# Tuning a minibinder against translation initiation factor 5A

The target is translation initiation factor 5A from Methanoculleus marisnigri.

Target sequence: MKEQTEVGKLKEGRYVVVEDEPCRIVSIATSKPGKHGAAKSRIDCIGIFDGVKRSIVQPVSAKTYVPIVERKMAQVISIAGTTVQLMDVKDFDMFELNVTEEQVAGLEPGKEIPYISSLGKKKLE

Starting binder: GNFGNVKEAVEELAKKLKEALKEKGFDASDYTYVLDKVIDHAEKIFEAHIEKAELIVEKIPKAVADMVEAGNSDEQIISLDFDIMDRMANN

The predicted pose of the binder on its target:
């Protein structure tokens, strides 16, 4: 889920959708490119799930989207290798994550763990 | 929810448990003790909260089958599924 806003309302440390990826804003630099040109912002961000750096340059009045980013808790249901079955503790959504060996070493069935959810994507915090 | 009475919900839960185990290659007859415990606890919840039966019938069979496939002990499966069902009942 995402909400429409204007580029000029974005702030560093908050989120923006770029190329269908929820991204965390690292920096914003705003300038006016000429005496009659509209102010434009350069937004540098990093994808929450893919870690890819992205930049966009848009007028401050341009429409953009802010993703809903949720920090949620899930209970570990079972572990098979580095594949972990999880169930959200509040809405009981069941999902599977492929995690690293380091991550799985700290898990066991029954443990409650935090995860991040946005735009249909999930990862462990 | 979707069930007219507790007996109907219990029968559907038992059916879904068997189906979920079979999909992963397990025979329900090898897990009778675990399944009886899960069903008995669910029945108590249905008697107090029939509106929660649809959720339990939808989610618990897959959770049990996943635990069996992973090699969890009978005690682990029972304890964790009781906790999950209790959370569903109190939500």
């Amino acid at each position: 889920m995402k909400e429409q806003t204007e580029v000029g309302k974005l702030k560093e440390g908050r989120y923006v959708v770029v190329e269908d990826e929820p991204c965390r804003i690292v920096s914003i630099a705003t300038s006016k490119p000429g005496k009659h040109g509209a102010a434009k912002s350069r937004i540098d961000c990093i994808g929450i799930f893919d870690g890819v750096k992205r930049s966009i340059v848009q007028p401050v009045s341009a429409k953009t989207y802010v993703p809903i980013v949720e920090r949620k808790m899930a209970q570990v249901i079972s572990i098979a290798g580095t594949t972990v079955q999880l169930m959200d503790v509040k809405d009981f959504d069941m999902f599977e994550l492929n995690v690293t060996e380091e991550q799985v070493a700290g898990l066991e069935p029954g443990k409650e763990i935090p995860y991040i959810s946005s735009l249909g994507k999930k990862k462990l915090e | 929810g979707n069930f007219g009475n507790v007996k109907e919900a219990v029968e559907e839960l038992a059916k879904k448990l068997k189906e979920a185990l079979k999909e992963k290659g397990f025979d329900a007859s090898d897990y009778t003790y675990v399944l009886d415990k899960v069903i008995d606890h669910a029945e108590k919840i249905f008697e107090a909260h029939i509106e929660k039966a649809e959720l339990i019938v939808e989610k618990i069979p897959k959770a049990v089958a996943d635990m069996v496939e992973a090699g969890n002990s009978d005690e682990q499966i029972i304890s964790l599924d009781f906790d999950i069902m209790d959370r569903m009942a109190n939500n």

Every structure and binding outcome here is computed rather than measured.

## Helices 3 and 4 against the target's strands

Problem: The first mutant changes the binder with K59→R, A63→L and L80→Y. K59 rests on target M94, A63 grazes target I77 and M94, and L80 nestles against target Q75, I77 and G110. What do larger side chains do here?

Solution: The mutant scores far below the starting design, which remains the incumbent, our best so far. No reliable binding position emerges. Crowding is plausible, but no single mutation can be blamed.

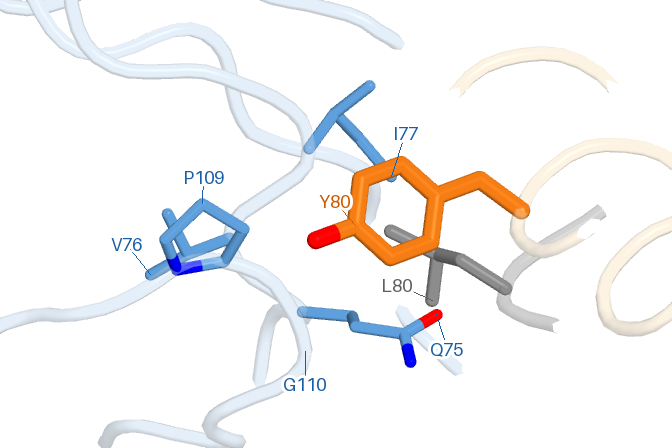
Binder L80→Y beside target Q75, I77 and G110, with the old side chain gray, the new one orange and target residues blue. Here and below, any dashes link polar atoms that lie close in one sampled model; the text counts only contacts that most of the models share.

Problem: What about K59→F, R87→Y, M88→V and N91→I? Binder K59 touches target M94, while the other three meet target F92. R87 also forms a salt bridge with target E112, and M88 touches target M87.

Solution: Predicted binding is far weaker, and the binder's placement is uncertain. Tyrosine cannot replace arginine's positive charge, so losing the salt bridge may be part of the cost.

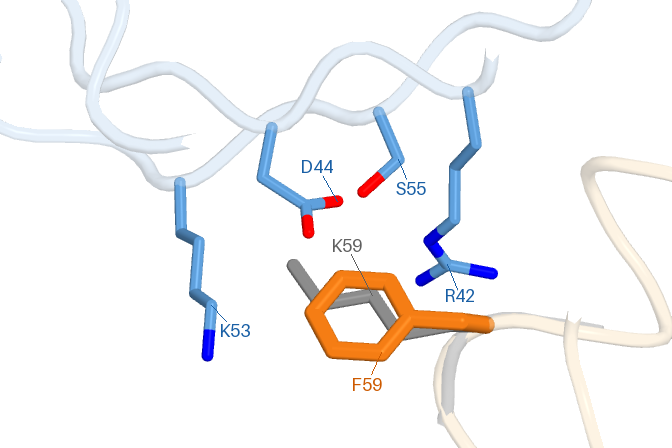
Binder K59→F, with the old binder overlaid on the new pose and target R42, D44, K53 and S55 drawn.

Problem: Binder L80 lies against target Q75, I77 and G110. How does the polar substitution L80→Q fare alone?

Solution: It scores far below the incumbent. Q80 hydrogen-bonds to target Q75 and the backbone of target P109, but leaves target I77 and G110. The new bonds apparently cannot replace leucine's nonpolar contact, perhaps because glutamine must give up water to make them.

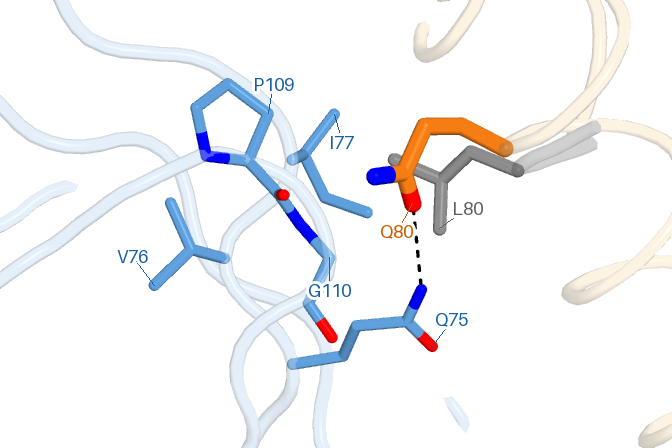
Binder L80→Q among target Q75, I77, P109 and G110.

Problem: Binder D83 hydrogen-bonds to target Q75. What happens with the smaller, uncharged side chain of D83→S?

Solution: The mutant is predicted to bind more weakly. S83 only brushes target Q75, and binder L80 loses its hold on target Q75, I77 and G110. Serine is probably too short to keep a bond that helps seat helix 4.

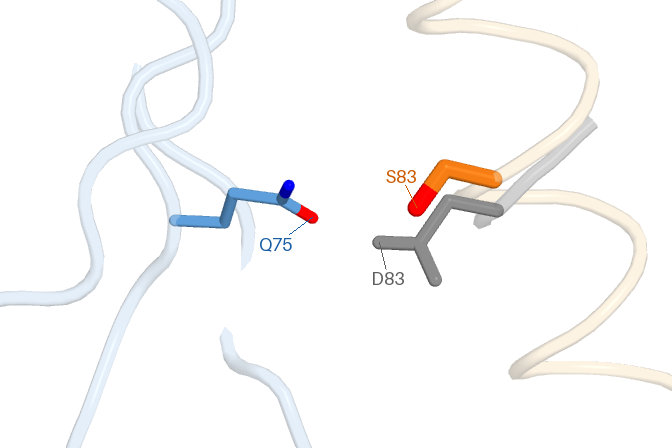
Binder D83→S opposite target Q75.

Problem: The binder's terminal residue, N91, leans on target F92. How does an aromatic ring do here, through N91→Y?

Solution: This one scores below the incumbent. Y91 keeps target F92 and adds contact with target K90, so the contacts do not explain the drop.

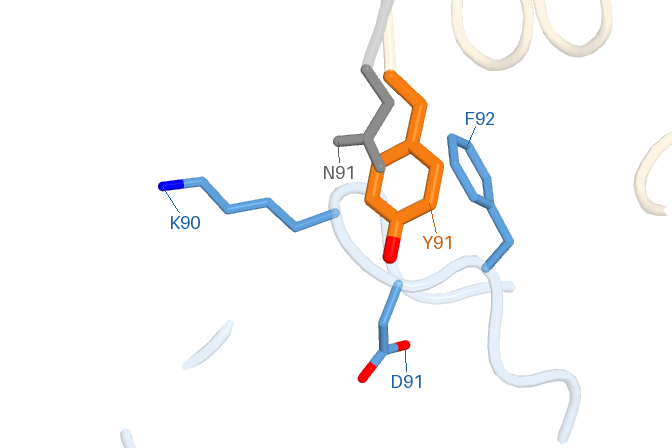
Binder N91→Y near target K90, D91 and F92.

## Around target I77 and Q85

Problem: Binder A63 and D66 both skim target I77 and M94, with D66 also near target S78 and Q85. L80 covers target Q75, I77 and G110. What follows from A63→I, D66→T and L80→V?

Solution: Modelled binding weakens. I63 settles on target I77 and M94, and T66 on target Q85 and M94, but V80 trades leucine's partners for target P109. Shortening residue 80 may outweigh the added contact on helix 3.

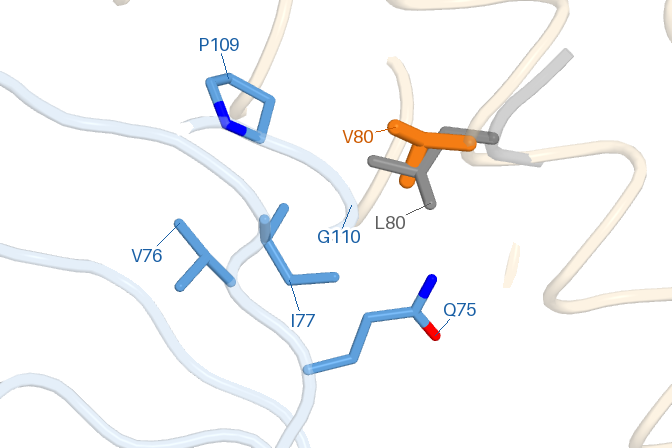
Binder L80→V with target Q75, I77, P109 and G110.

Problem: Next come A70→T, I84→F, M88→V and N91→W. Binder A70 scarcely reaches target S78 and I79, I84 and M88 touch target M87, and M88 and N91 touch target F92. How does this redistribution of bulk play out?

Solution: The mutant is predicted to bind far more weakly. It has no dependable docked arrangement to inspect, though a disturbed fit around target M87 and F92 is one possible cause.

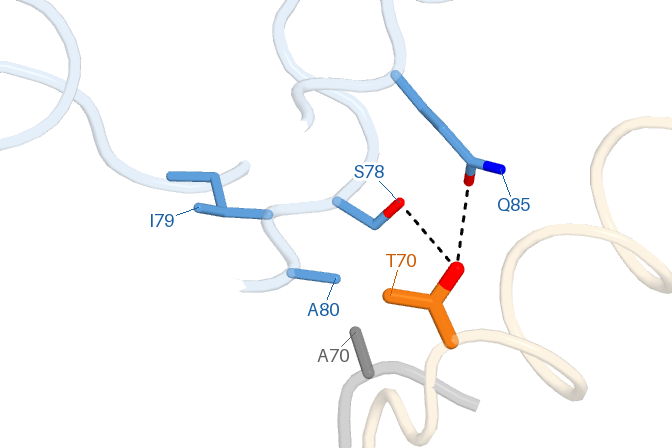
Binder A70→T alongside target S78, I79, A80 and Q85.

Problem: Binder D66 lightly contacts target I77, S78, Q85 and M94, while M67 rests on target I77 and N91 on target F92. What do D66→T, M67→T and N91→W do together?

Solution: They score below the incumbent. T66 sits closer against target I77, Q85 and M94, but T67 hardly reaches target I77 and W91 finds no lasting partner. Methionine's long, nonpolar reach may be missed, although its effect is not isolated.

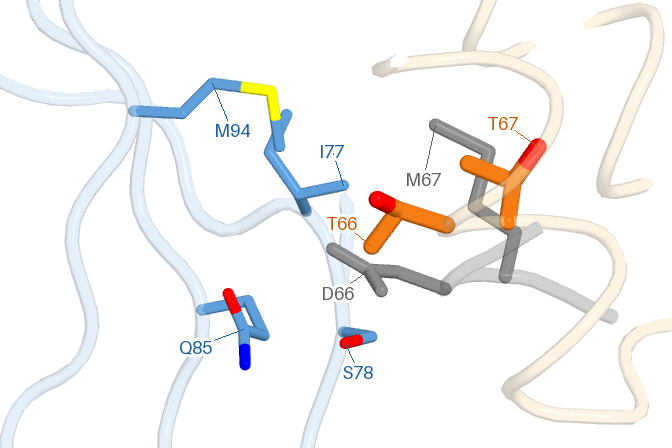
Binder D66→T and M67→T facing target I77, S78, Q85 and M94.

## Around target Q75 and E112

Problem: Consider K62→F, N72→V, D83→Y and R87→H. Binder K62 touches target M94, N72 grazes target I77 and P109, and D83 bonds to target Q75. R87 lies on target F92 and pairs with target E112. Where does this mutant land?

Solution: It scores far below the incumbent. Y83 hydrogen-bonds to target E112, but H87 keeps only target F92, and F62 and V72 make little contact. Binder L80 also slips off target Q75 and I77. That slip and the missing salt bridge could both contribute.

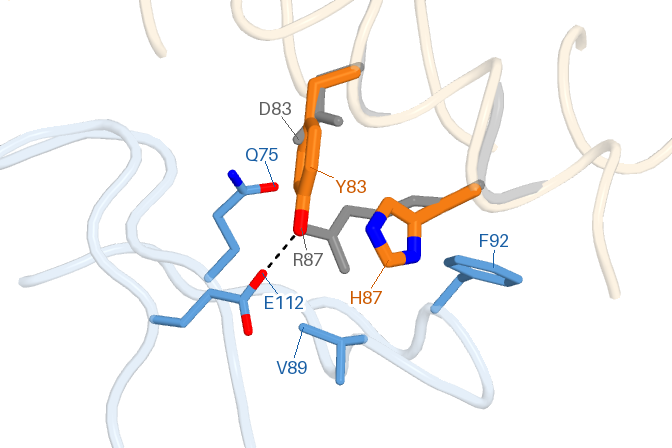
Binder R87→H and D83→Y with target Q75, V89, F92 and E112.

Problem: How about K62→M, A63→W, D66→N and R87→K? Binder K62 meets target M94, A63 and D66 hover at target I77 and M94, and R87 engages target F92 and E112.

Solution: Weaker binding is predicted. M62 retains target M94, W63 covers target I77, M87 and M94, and N66 bonds to target Q85. K87 keeps the salt bridge but leaves target F92, as does binder L55, and binder M67 loses target I77. Tryptophan may be pushing its neighbours away, and lysine lacks arginine's flat head.

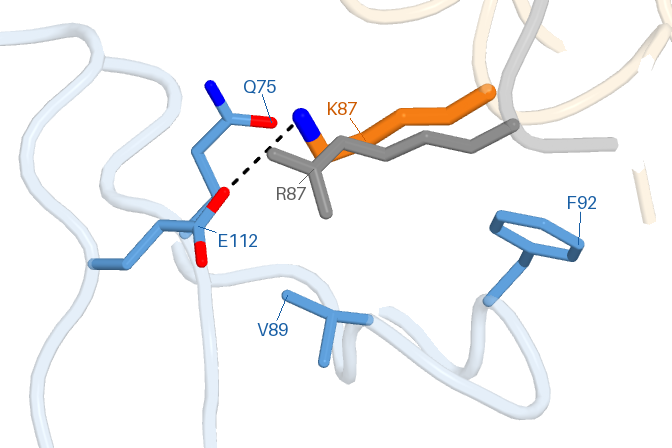
Binder R87→K near target Q75, V89, F92 and E112.

Problem: Binder K59 touches target M94, M67 touches target I77, R87 meets target F92 and E112, and M88 meets target M87 and F92. What comes of K59→S, M67→Y, R87→H and M88→W?

Solution: The result scores far below the incumbent, with no trustworthy binding geometry. Removing two positive charges while enlarging two methionines may be more than this surface accommodates.

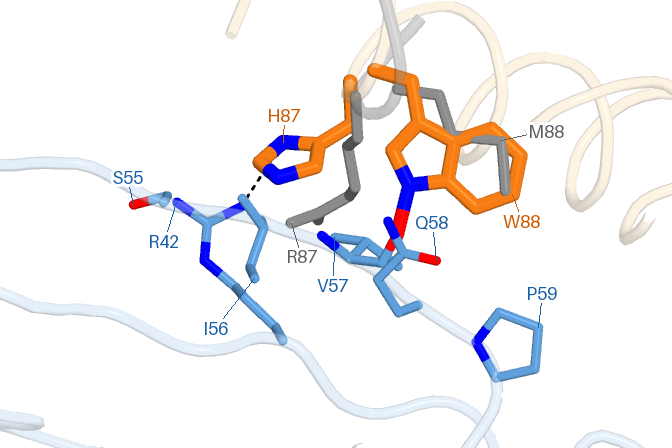
Binder R87→H and M88→W, with the old binder overlaid on the new pose and target R42 and S55 through P59 drawn.

Problem: The incumbent is still the starting binder, whose D83 hydrogen-bonds to target Q75. What does D83→Q do alone?

Solution: The mutant is predicted to bind more tightly and becomes the incumbent. Q83 keeps the bond, while binder R87 gains its own bond to target Q75 and contact with target V89. Glutamine probably helps by removing a negative charge near target E112 while offering the reach that serine lacks.

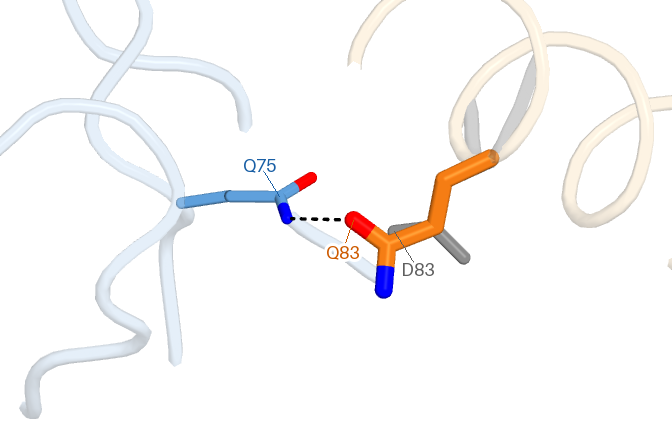
Binder D83→Q opposite target Q75.

## The binder's tail and target K90

Problem: On top of Q83 come K37→Q, I45→V, K62→L and N91→Q. Binder K37 and I45, on helix 2, have no stable target contact. K62 now bonds to target Q85 as well as touching target M94, and N91 leans on target F92. What is the net effect?

Solution: The mutant scores slightly above the incumbent, and all four mutations carry forward. L62 keeps target M94 without the bond. Q91 stays on target F92 and bonds to the backbone of target K90, while binder K59 bonds to the backbone of target F92. These bonds may help, but the small gain cannot be assigned to one mutation.

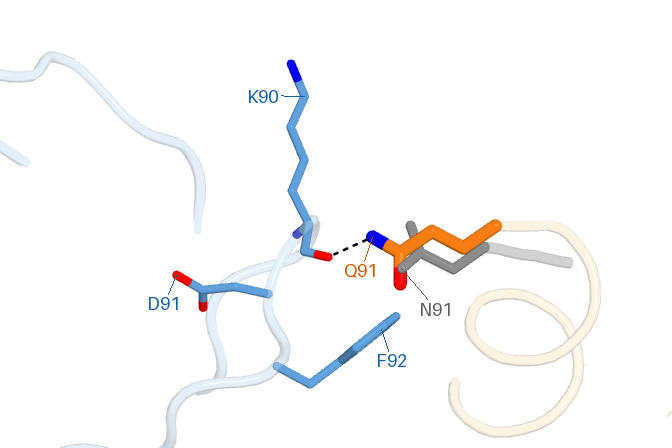
Binder N91→Q beside target K90, D91 and F92.

Problem: Binder L62 touches target M94, Q83 bonds to target Q75, and Q91 meets target K90 and F92. What if L62→K, Q83→D and Q91→N restore the original residues?

Solution: Predicted binding weakens, so the incumbent stays. All three keep those contacts, including the bond to target K90, which therefore does not require glutamine. However, binder K59 loses its backbone bond, and R87 loses target Q75 and V89. This fits the idea that Q83 helps position R87 within the binder.

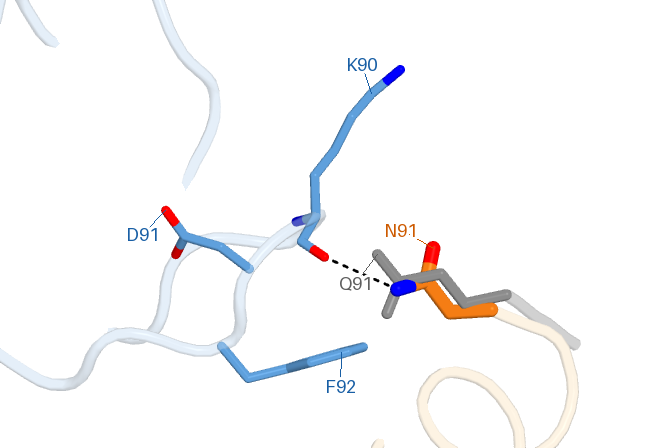
Binder Q91→N beside target K90, D91 and F92.

## Helix 3 and the supporting helices

Problem: Binder D66 now rests against target Q85, while E11 on helix 1 and V68 on helix 3 have no persistent target partner. How do E11→K, D66→L and V68→A fare?

Solution: The mutant scores about level with the incumbent and is not kept. L66 touches target Q85 as aspartate does, and K11 and A68 stay out of the interface. Binder position 66 seems not to need a charge.

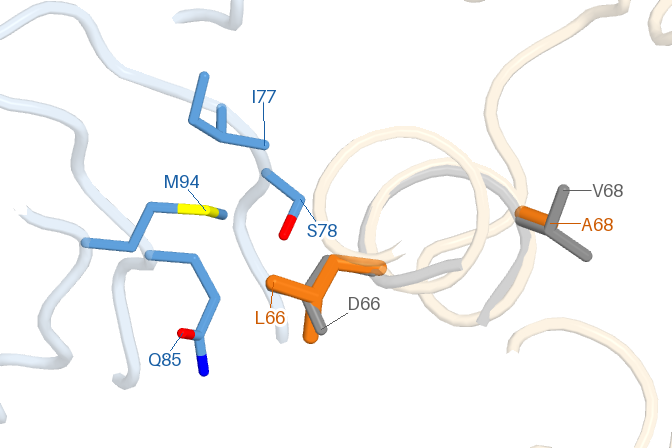
Binder D66→L and V68→A with target I77, S78, Q85 and M94.

Problem: Suppose D66→L and V68→A come with A63→V instead. Binder D66 touches target Q85, V68 has no regular target contact, and A63 just grazes target I77 and M94. What happens?

Solution: This mutant is predicted to bind more tightly, and all three mutations join the incumbent. V63 presses against target I77 and M94 and L66 stays on target Q85, although binder M88 loses target M87. Comparison with the previous mutant points to valine filling a small gap, with the caveat that E11→K is also absent.

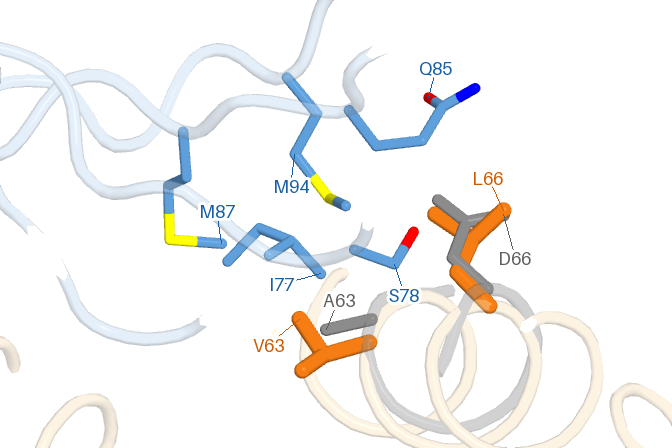
Binder D66→L and A63→V facing target I77, Q85, M87 and M94.

Problem: Binder F46, on helix 2, makes no sustained contact with the target. Does F46→M matter?

Solution: Predicted binding is essentially unchanged, and the incumbent keeps F46. Methionine also stays clear of the target, which probably explains the tie.

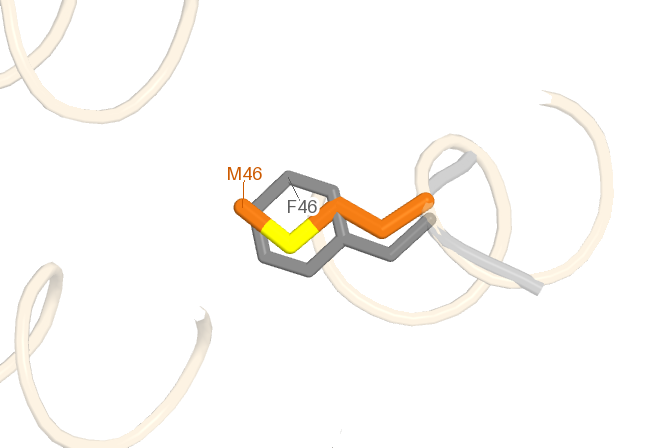
Binder F46→M, with no target residue close enough to draw.

## What this target wants from a binder

The best design carries K37→Q, I45→V, K62→L, A63→V, D66→L, V68→A, D83→Q and N91→Q. It scores far above the start, and its interface is modelled with confidence.

Final binder: GNFGNVKEAVEELAKKLKEALKEKGFDASDYTYVLDQVIDHAEKVFEAHIEKAELIVEKIPLVVALMAEAGNSDEQIISLDFQIMDRMANQ

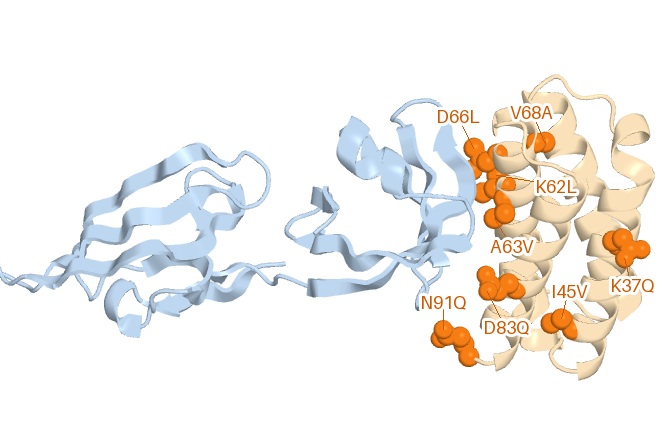
The final complex, with the target pale blue, the binder pale orange and side chains that differ from the start as orange spheres.

The predictions favor nonpolar side chains of moderate size over the target's strands. Binder L62, V63, M67 and L80 share the patch formed by target I77 and M94, with K59 also lying on target M94. Binder I84 meets target M87, while L55, M88 and Q91 gather around target F92. Leucine is strongly preferred to glutamine at binder position 80. Valine appears to suit position 63, where larger residues occur only in lower-scoring combinations and are never tested alone.

On the polar side, the predictions favor a long, neutral hydrogen-bonding residue at binder position 83 and arginine at 87, which reaches target Q75, V89, F92 and E112 at once. Every mutant replacing that arginine scores lower, though each carries other mutations too. Binder positions 46 and 66 look more tolerant.

The predictions argue against making position 80 polar, shortening 83, placing an aromatic ring at 91, or adding several bulky residues at once. New contacts tend to accompany tighter predicted binding when binder L80 stays on target I77 and binder R87 keeps its partners.